# Antibody Fv substitutions against a YcfA-like protein

The binder, an antibody Fv, covers a stretch of β-strands and connecting loops on a YcfA-like protein and reaches the helix near its N-terminus. This surface mixes hydrophobic patches with polar and charged side chains.

Target sequence: MTAQKIFRDLGWTKTNESQCSIIYEKGFRTISFLRNSNDLNIVDSSGHIDMECLKAILQQCKELGWIDN

Starting Fv: VH: QVQLVQSGAEVKKPGSSVKVSCKASGGYKRFPNYHWVRQAPGQGLEWMGEILERFGATDYNQRFKGRVTITADESTSTAYMELSSLRSEDTAVYYCARIEALGESVVITIWGQGTLVTVSS VL: DIVMTQTPLSLSVTPGQPASISCRSSQSLVDSDADEHLHWYLQKPGQSPQLLIYEASSRASGVPDRFSGSGSGTDFTLKISRVEAEDVGVYYCMQSTPSTDTFGQGTKLEIK

This is the structural model for those sequences.
């Protein structure tokens, strides 16, 4: 199951996709995968990332080649 | 809703540089991504590059690498494209454009009015 | 780079008649989620390009239903069921895979 499908099933929308980044948004929350620096930026005022969201993040990192499958 | 307003037409000599601005107004977007596309007279559309405003991340068409610099100023919601070492074949209309999420895709949807740059001796 | 090839490059149509424009890519534009990264734009005389069709077959907001898109993989088609005078301009296909964005050469549509 692709990262995009996992994020979509969790209610996130992909709002940016390019050689620069992949960005998902849900309300005021954002998760940005930054290709130029191979890291991510998370904006979430609740201070929580549940395990389903973490699975989506990990899958995106695998698809980007940042971590091993 | 969102409008992209570009700077006015310019006439340049070969070997000089041009910097075109693109100001976004209306509709806030947290992570704007701006694209630049040019069109020589009677020719098709040619993608030049993009910038993710918030992080200053850029990607360029290799055809233009070394001559194109794309920047943005988040405080004024303005993107810039600078093309250096101008040649007569750089005479074109230069468009800025912005992506929006549509369905499952992120698609160039909003276009500026275009800026004519004429390079003549 | 992905090469986008449009045919025909020019089209002259009697008002009320159908028109069909083909776009072929050098590589498949479908991703692992089965989404087609192929879009169509119209540039009317003297205007900026405007989005007509996204994801091969979805009409953009405000686009009349006489415009339809189809195709998958490497072969895509834009159809106009009944051409009207305001449809004149140049039609471009564009791919937006995670590589460099690329446009087709354009198809100029004129009224006979």
């Amino acid at each position: 199951m692709t990262a995009q499908k996992i994020f979509r099933d969790l209610g996130w929308t992909k709002t940016n996709e390019s050689q620069c980044s992949i960005i998902y948004e849900k309300g005021f929350r954002t998760i940005s995968f930054l290709r130029n620096s191979n890291d991510l930026n998370i904006v979430d005022s609740s201070g929580h990332i549940d395990m389903e969201c973490l699975k989506a993040i990990l899958q995106q990192c695998k698809e980007l080649g940042w971590i091993d499958n | 809703q969102v409008q992209l307003v570009q700077s006015g037409a310019e006439v340049k000599k070969p070997g000089s540089s041009v910097k075109v601005s693109c100001k976004a107004s209306g509709g806030y977007k947290r992570f704007p991504n701006y694209h630049w596309v040019r069109q020589a007279p009677g020719q098709g559309l040619e993608w030049m590059g993009e910038i993710l405003e918030r992080f200053g991340a850029t990607d360029y068409n290799q055809r233009f690498k070394g001559r194109v610099t794309i920047t943005a100023d988040e405080s004024t919601s303005t993107a810039y494209m600078e093309l250096s070492s101008l040649r007569s074949e750089d005479t074109a209309v230069y468009y800025c454009a912005r992506i929006e999420a549509l369905g499952e895709s992120v698609v160039i949807t909003i276009w500026g009015q275009g800026t004519l740059v004429t390079v003549s001796s | 780079d992905i090469v986008m090839t449009q045919t025909p490059l020019s089209l002259s149509v009697t008002p009320g008649q159908p028109a069909s424009i083909s776009c072929r890519s050098s590589q498949s534009l479908v991703d692992s989620d089965a989404d087609e990264h192929l879009h169509w734009y119209l540039q009317k005389p003297g205007q900026s390009p405007q989005l007509l069709i996204y994801e091969a077959s979805s009409r953009a907001s405000g686009v009349p239903d006489r415009f339809s898109g189809s195709g998958s993989g490497t072969d895509f088609t834009l159809k106009i069921s009944r051409v009207e005078a305001e449809d004149v301009g140049v039609y471009y296909c564009m791919q937006s895979t995670p590589s460099t964005d690329t446009f087709g050469q354009g198809t100029k549509l004129e009224i006979k």

All structures, and all verdicts on whether a substitution helps, harms or leaves binding alone, are computed rather than measured. Binder residues carry H: (heavy) or L: (light) and are numbered sequentially along each chain; target residues have no prefix. Each variant is built on, and compared with, the incumbent, the best design so far.

## F to R at position H:31, D to K at position L:33

H:F31 rests against I23 and T30, while L:D33 hydrogen-bonds to T2 and touches K5. The variant ranks about level, so the starting design stays. H:R31 keeps both contacts, probably through its aliphatic stem. L:K33 still touches T2, but loses the hydrogen bond and sits near the similarly charged K14.

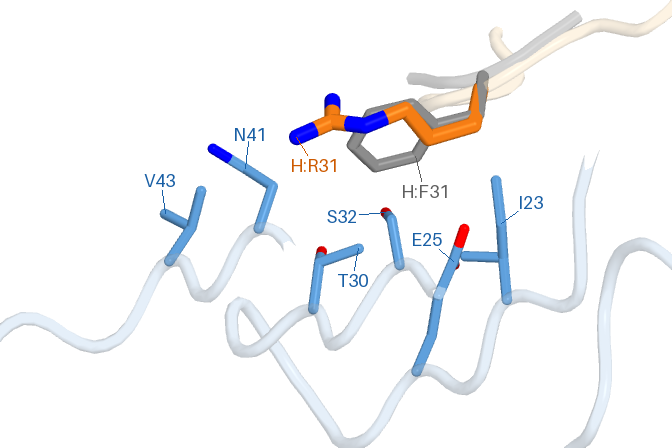
F to R at position H:31, old side chain gray and new orange, with target residues including I23, E25 and T30 in blue. The close-ups each come from a single predicted structure, whose polar contacts are dashed; the text follows the consensus of the predictions, so the two can differ.

## V to L at position H:106, D to R at position L:35

H:V106 lies along T15, N16 and E17; L:D35 only grazes Q4. This pair underperforms in silico and is dropped. No reliable structure emerges, so crowding of the strand by the larger leucine is only a guess.

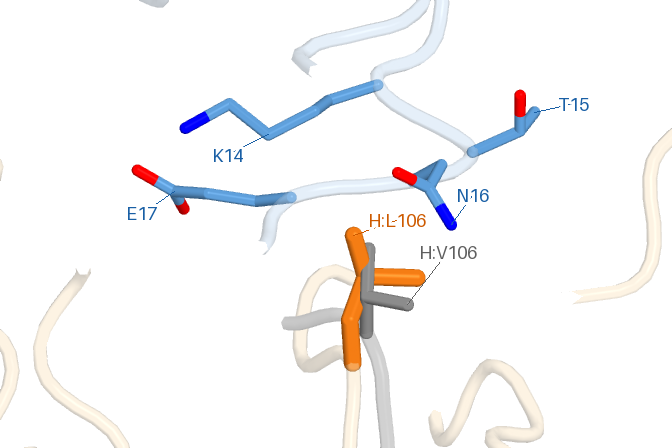
V to L at position H:106, beside K14 through E17.

## D to P at position H:59, V to E at position H:106

H:D59 contacts Q19, and H:V106 covers T15 through E17. The modelled interaction gets weaker, and the variant cannot be placed with confidence. Glutamate might be repelled by E17, or proline might distort CDR-H2.

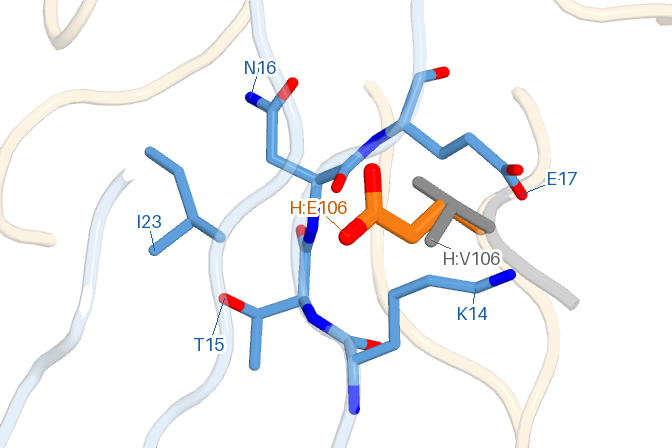
V to E at position H:106, overlaid on the earlier design's pose near K14 through E17.

## N to P at position H:33, D to N at position L:33

H:N33 brushes N16 and S18; L:D33 hydrogen-bonds to T2. The variant comes out behind in the prediction, with its placement uncertain. Proline could strain the CDR-H1 backbone, but this comparison cannot separate the substitutions.

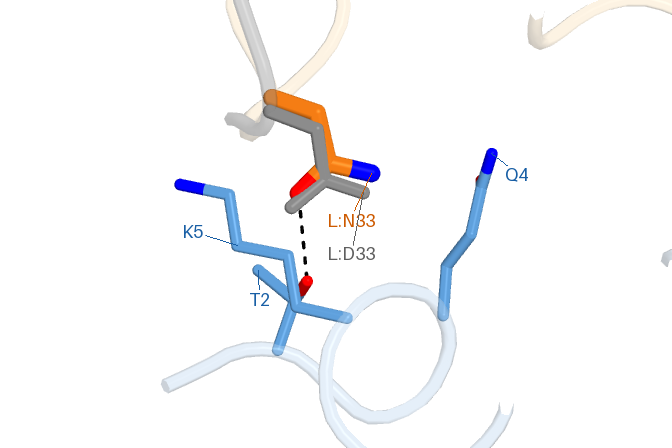
D to N at position L:33, with T2, Q4 and K5.

## R to Q at position H:30, S to Y at position L:99

H:R30 forms a salt bridge with E25, leans on F28 and hydrogen-bonds to its backbone. L:S99 skims Q19. The pair is predicted to be tolerated, without displacing the incumbent. H:Q30 makes only glancing contacts, while the backbones of L:Y99 and L:P98 gain hydrogen bonds with Q19, perhaps offsetting that loss.

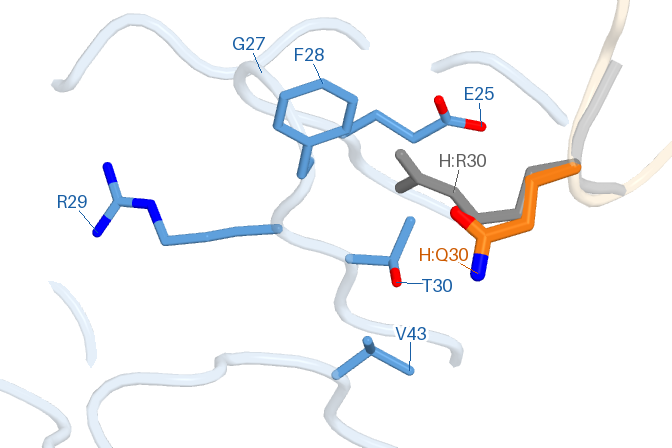
R to Q at position H:30, near E25, F28 and T30.

## E to P at position H:50, E to Q at position H:104

H:E50 hydrogen-bonds to S18 and touches C20; H:E104 hydrogen-bonds to Q4 and forms a salt bridge with R8. The variant ranks lower. Its contacts are unresolved, but proline cannot supply a side-chain hydrogen bond and glutamine has no charge to pair with R8, so either could be responsible.

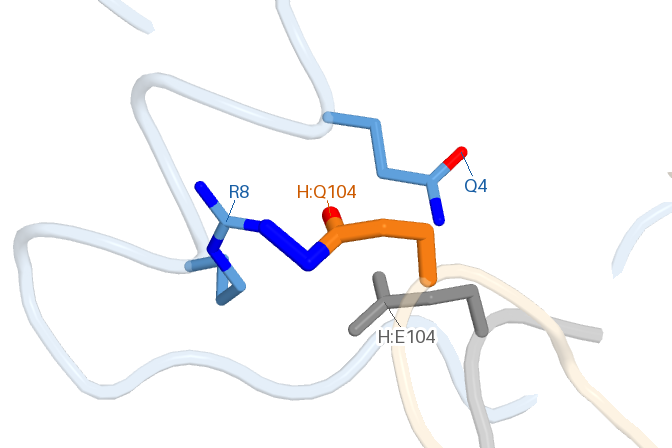
E to Q at position H:104, with Q4 and R8.

## L to N at position H:52, D to W at position L:33

H:L52 sits against I23, and L:D33 against T2 and K5. Together the substitutions are predicted to be damaging, and no dependable arrangement results. Asparagine may be a poor partner for the hydrophobic I23, or tryptophan too bulky beside the target's N-terminus.

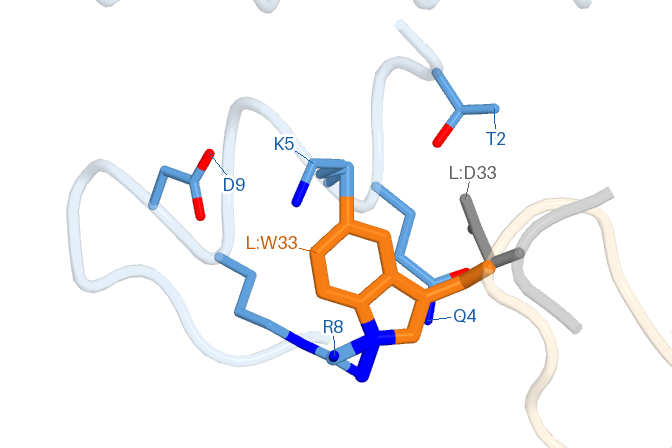
D to W at position L:33, near T2, Q4, K5 and R8.

## F to D at position H:31, T to N at position H:58

H:F31 covers I23 and T30; H:T58 just reaches C20 and N36. The modelled interaction is essentially unchanged, and the starting design remains the incumbent. H:D31 retains I23, and hydrogen bonds involving backbone atoms link H:D31 to N16, H:N58 to N36 and H:K29 to T15. Repulsion between the new aspartate and E25 may cancel these gains.

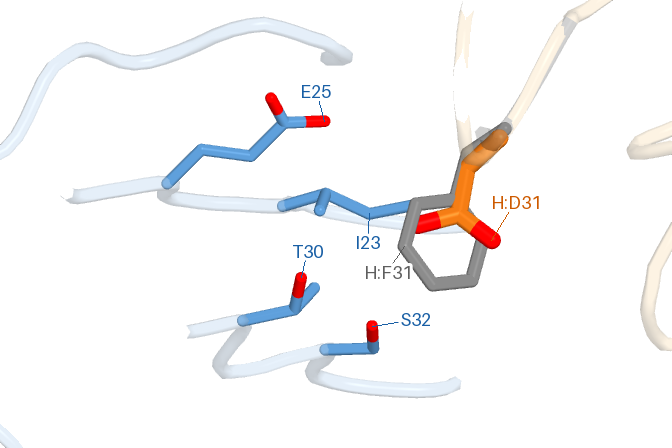
F to D at position H:31, with I23, E25 and T30.

## F to N at position H:31, D to N at position L:33

H:F31 again starts against I23 and T30, and L:D33 against T2 and K5. This variant outperforms the starting design in silico and becomes the incumbent. H:N31 keeps I23 and hydrogen-bonds to E25. L:N33 hydrogen-bonds to both T2 and Q4, although H:E104 loses its backbone bond to Q4.

Unlike aspartate, asparagine is neutral and can donate as well as accept side-chain hydrogen bonds, which plausibly suits both sites. Neither substitution can take sole credit, and L:N33 also occurs in the lower-ranked variant with H:P33.

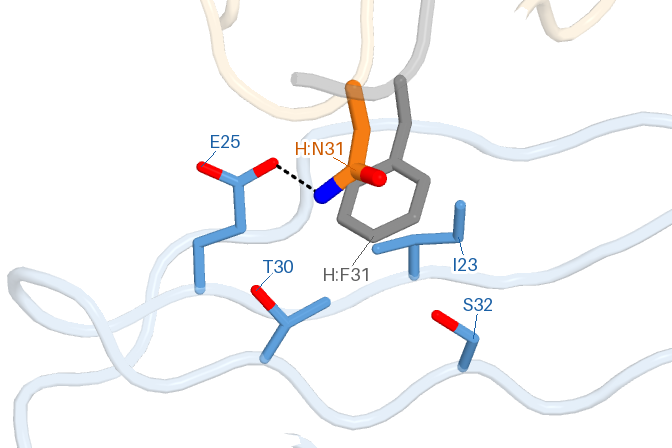
F to N at position H:31, with I23, E25 and T30.

## R to Y at position H:30, N to F at position H:31

In the new incumbent, H:R30 rests on F28, while H:N31 touches I23 and hydrogen-bonds to E25. The prediction puts this variant behind. H:Y30 merely grazes V43, and H:F31 recovers T30 but cannot bond to E25. Leaving that acid without a polar partner at either position may explain the decline.

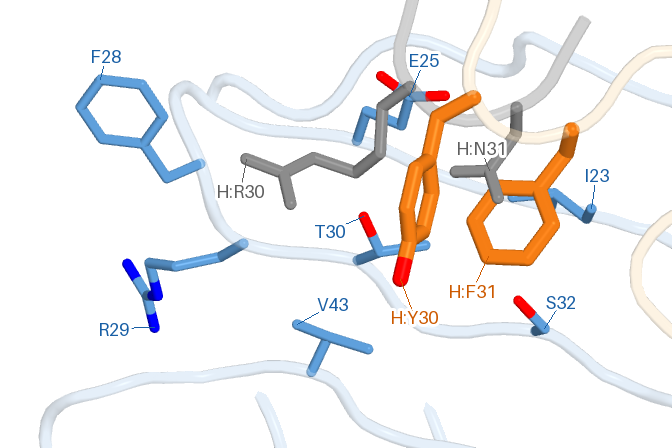
R to Y at position H:30 and N to F at position H:31, near I23, E25, F28 and V43.

## N to L at position H:33, T to L at position L:97

H:N33 makes faint contact with N16, and L:T97 has no persistent target partner. The variant ranks higher, and both substitutions carry forward. H:L33 settles against N16, while L:L97 still lacks a stable contact. Elsewhere, H:R30 gains contact with E25 and a hydrogen bond to the R29 backbone, and H:E50 bonds to the C20 backbone; L:P98 loses its bond to Q19. The pair may seat the heavy-chain loops more snugly.

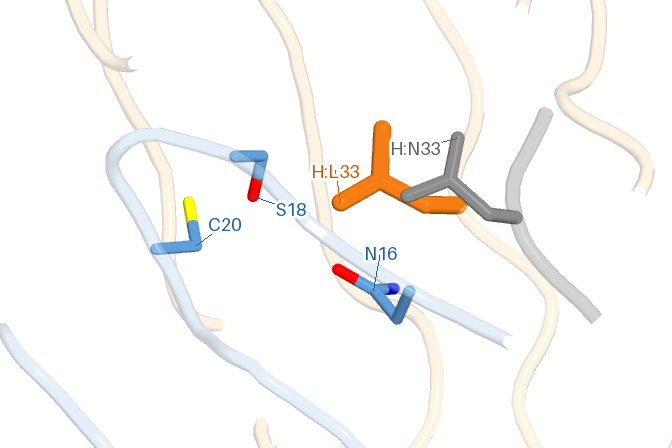
N to L at position H:33, with N16, S18 and C20.

## L to V at position H:33, S to G at position L:32

H:L33 lies against N16, and L:S32 brushes T2. Here the modelled interaction weakens. Both new residues keep those contacts, but H:R30 loses its hold on E25, R29 and T30. The cost therefore appears indirect, possibly through altered loop shape or flexibility.

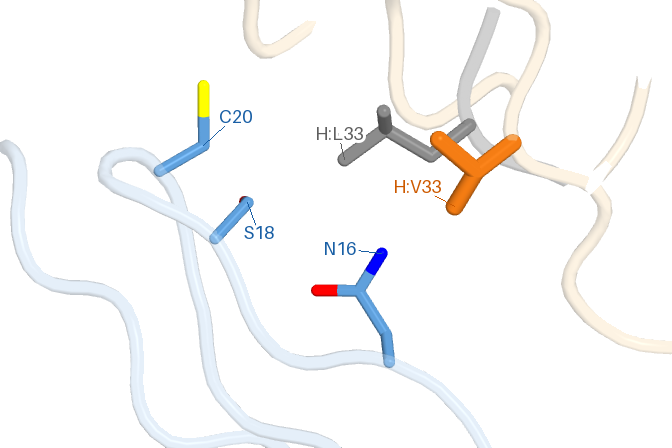
L to V at position H:33, with N16, S18 and C20.

## S to I at position L:32, P to Q at position L:98

L:S32 skims T2, while L:P98 lightly touches E17, S18, Q19 and R35. The pair is predicted to be advantageous and is retained. L:I32 contacts T2 and E63, whereas L:Q98 only grazes Q19. The H:N31 backbone gains a hydrogen bond to N16 as H:L33 loses contact there, and L:S99 closes against Q19. Isoleucine's longer reach and a resettled CDR-L3 could both contribute.

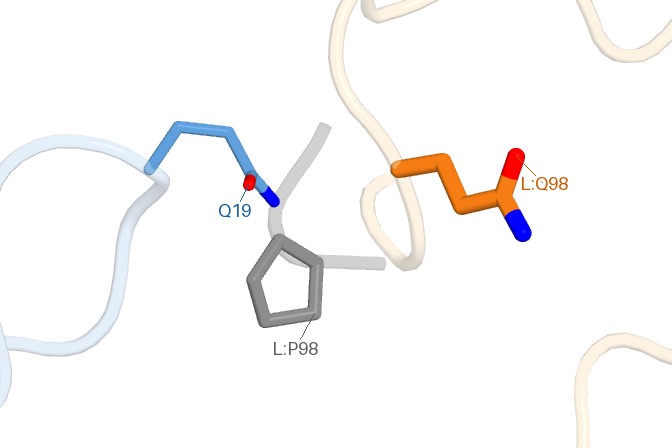
P to Q at position L:98 beside Q19, with the old binder overlaid on the new pose.

## H to K at position L:37, T to P at position L:100

L:H37 scarcely reaches E17, and L:T100 makes no lasting target contact. The variant comes out ahead in the prediction and takes over as incumbent. L:K37 forms a salt bridge with E17, which may outweigh its proximity to the positive K14 and the loss of contact between L:I32 and T2. L:P100 has no stable partner but might stiffen CDR-L3.

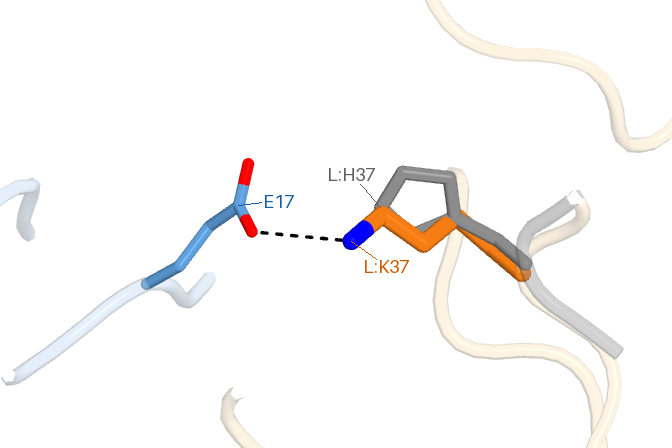
H to K at position L:37, beside E17.

## A to V at position H:57, V to A at position H:106

H:A57 grazes C20 and N36; H:V106 now spans K14 through E17. In silico, the variant underperforms. H:V57 fits more closely against C20 and N36, but H:A106 keeps only N16, a residue that H:I99 releases and H:L33 regains. Reduced coverage of the strand probably outweighs the gains.

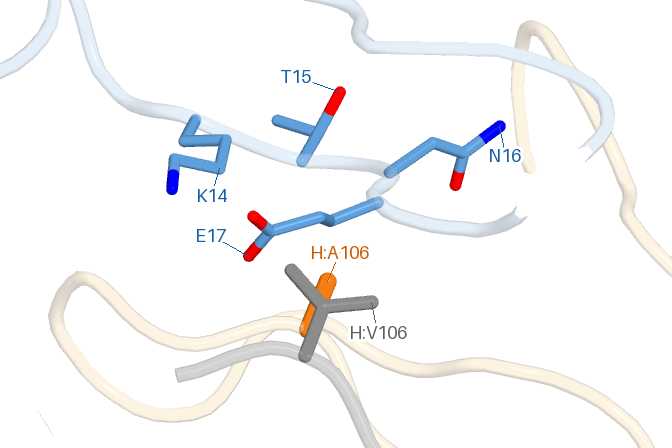
V to A at position H:106, beside K14 through E17.

## The resulting design

The best design is the variant that introduces L:K37 and L:P100, and it ranks far higher than the start in the prediction. It also inherits H:N31, H:L33, L:I32, L:N33, L:L97 and L:Q98, and its interface is modelled with confidence.

Final Fv: VH: QVQLVQSGAEVKKPGSSVKVSCKASGGYKRNPLYHWVRQAPGQGLEWMGEILERFGATDYNQRFKGRVTITADESTSTAYMELSSLRSEDTAVYYCARIEALGESVVITIWGQGTLVTVSS VL: DIVMTQTPLSLSVTPGQPASISCRSSQSLVDINADEKLHWYLQKPGQSPQLLIYEASSRASGVPDRFSGSGSGTDFTLKISRVEAEDVGVYYCMQSLQSPDTFGQGTKLEIK

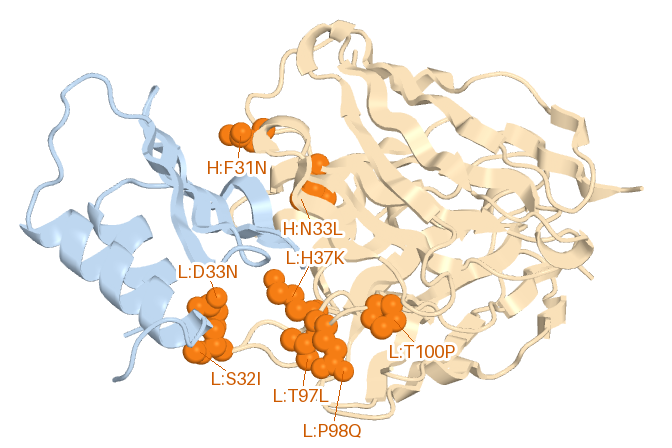
The final complex, target pale blue and binder pale orange, with side chains that differ from the start as orange spheres.

## What this target wants from a binder

Along K14 through E17, the predictions favor a compact, branched hydrophobe at H:106: variants carrying leucine, glutamate or alanine all trail valine, though each includes another substitution. H:I99 on N16, H:L33 on S18, H:L52 on I23 and H:F55 on L34 and N41 extend the nonpolar coverage, while L:I32 reaches E63.

Around these contacts, the favored design matches charges: H:R30 with E25, H:E104 with R8 and L:K37 with E17. The arginine is replaceable in at least one pairing. H:E50 hydrogen-bonds to S18 through C20, and the L:S99 backbone to Q19. Asparagines at H:31 and L:33 are favored together, facing N16 and I23, and T2 and Q4, respectively, although both positions tolerate charged residues.

With the caution that all substitutions come in pairs, the predictions argue against proline at H:33, H:50 or H:59, valine at H:33, aromatics at both H:30 and H:31, tryptophan at L:33, a polar residue at H:52 and removing the charge at H:104.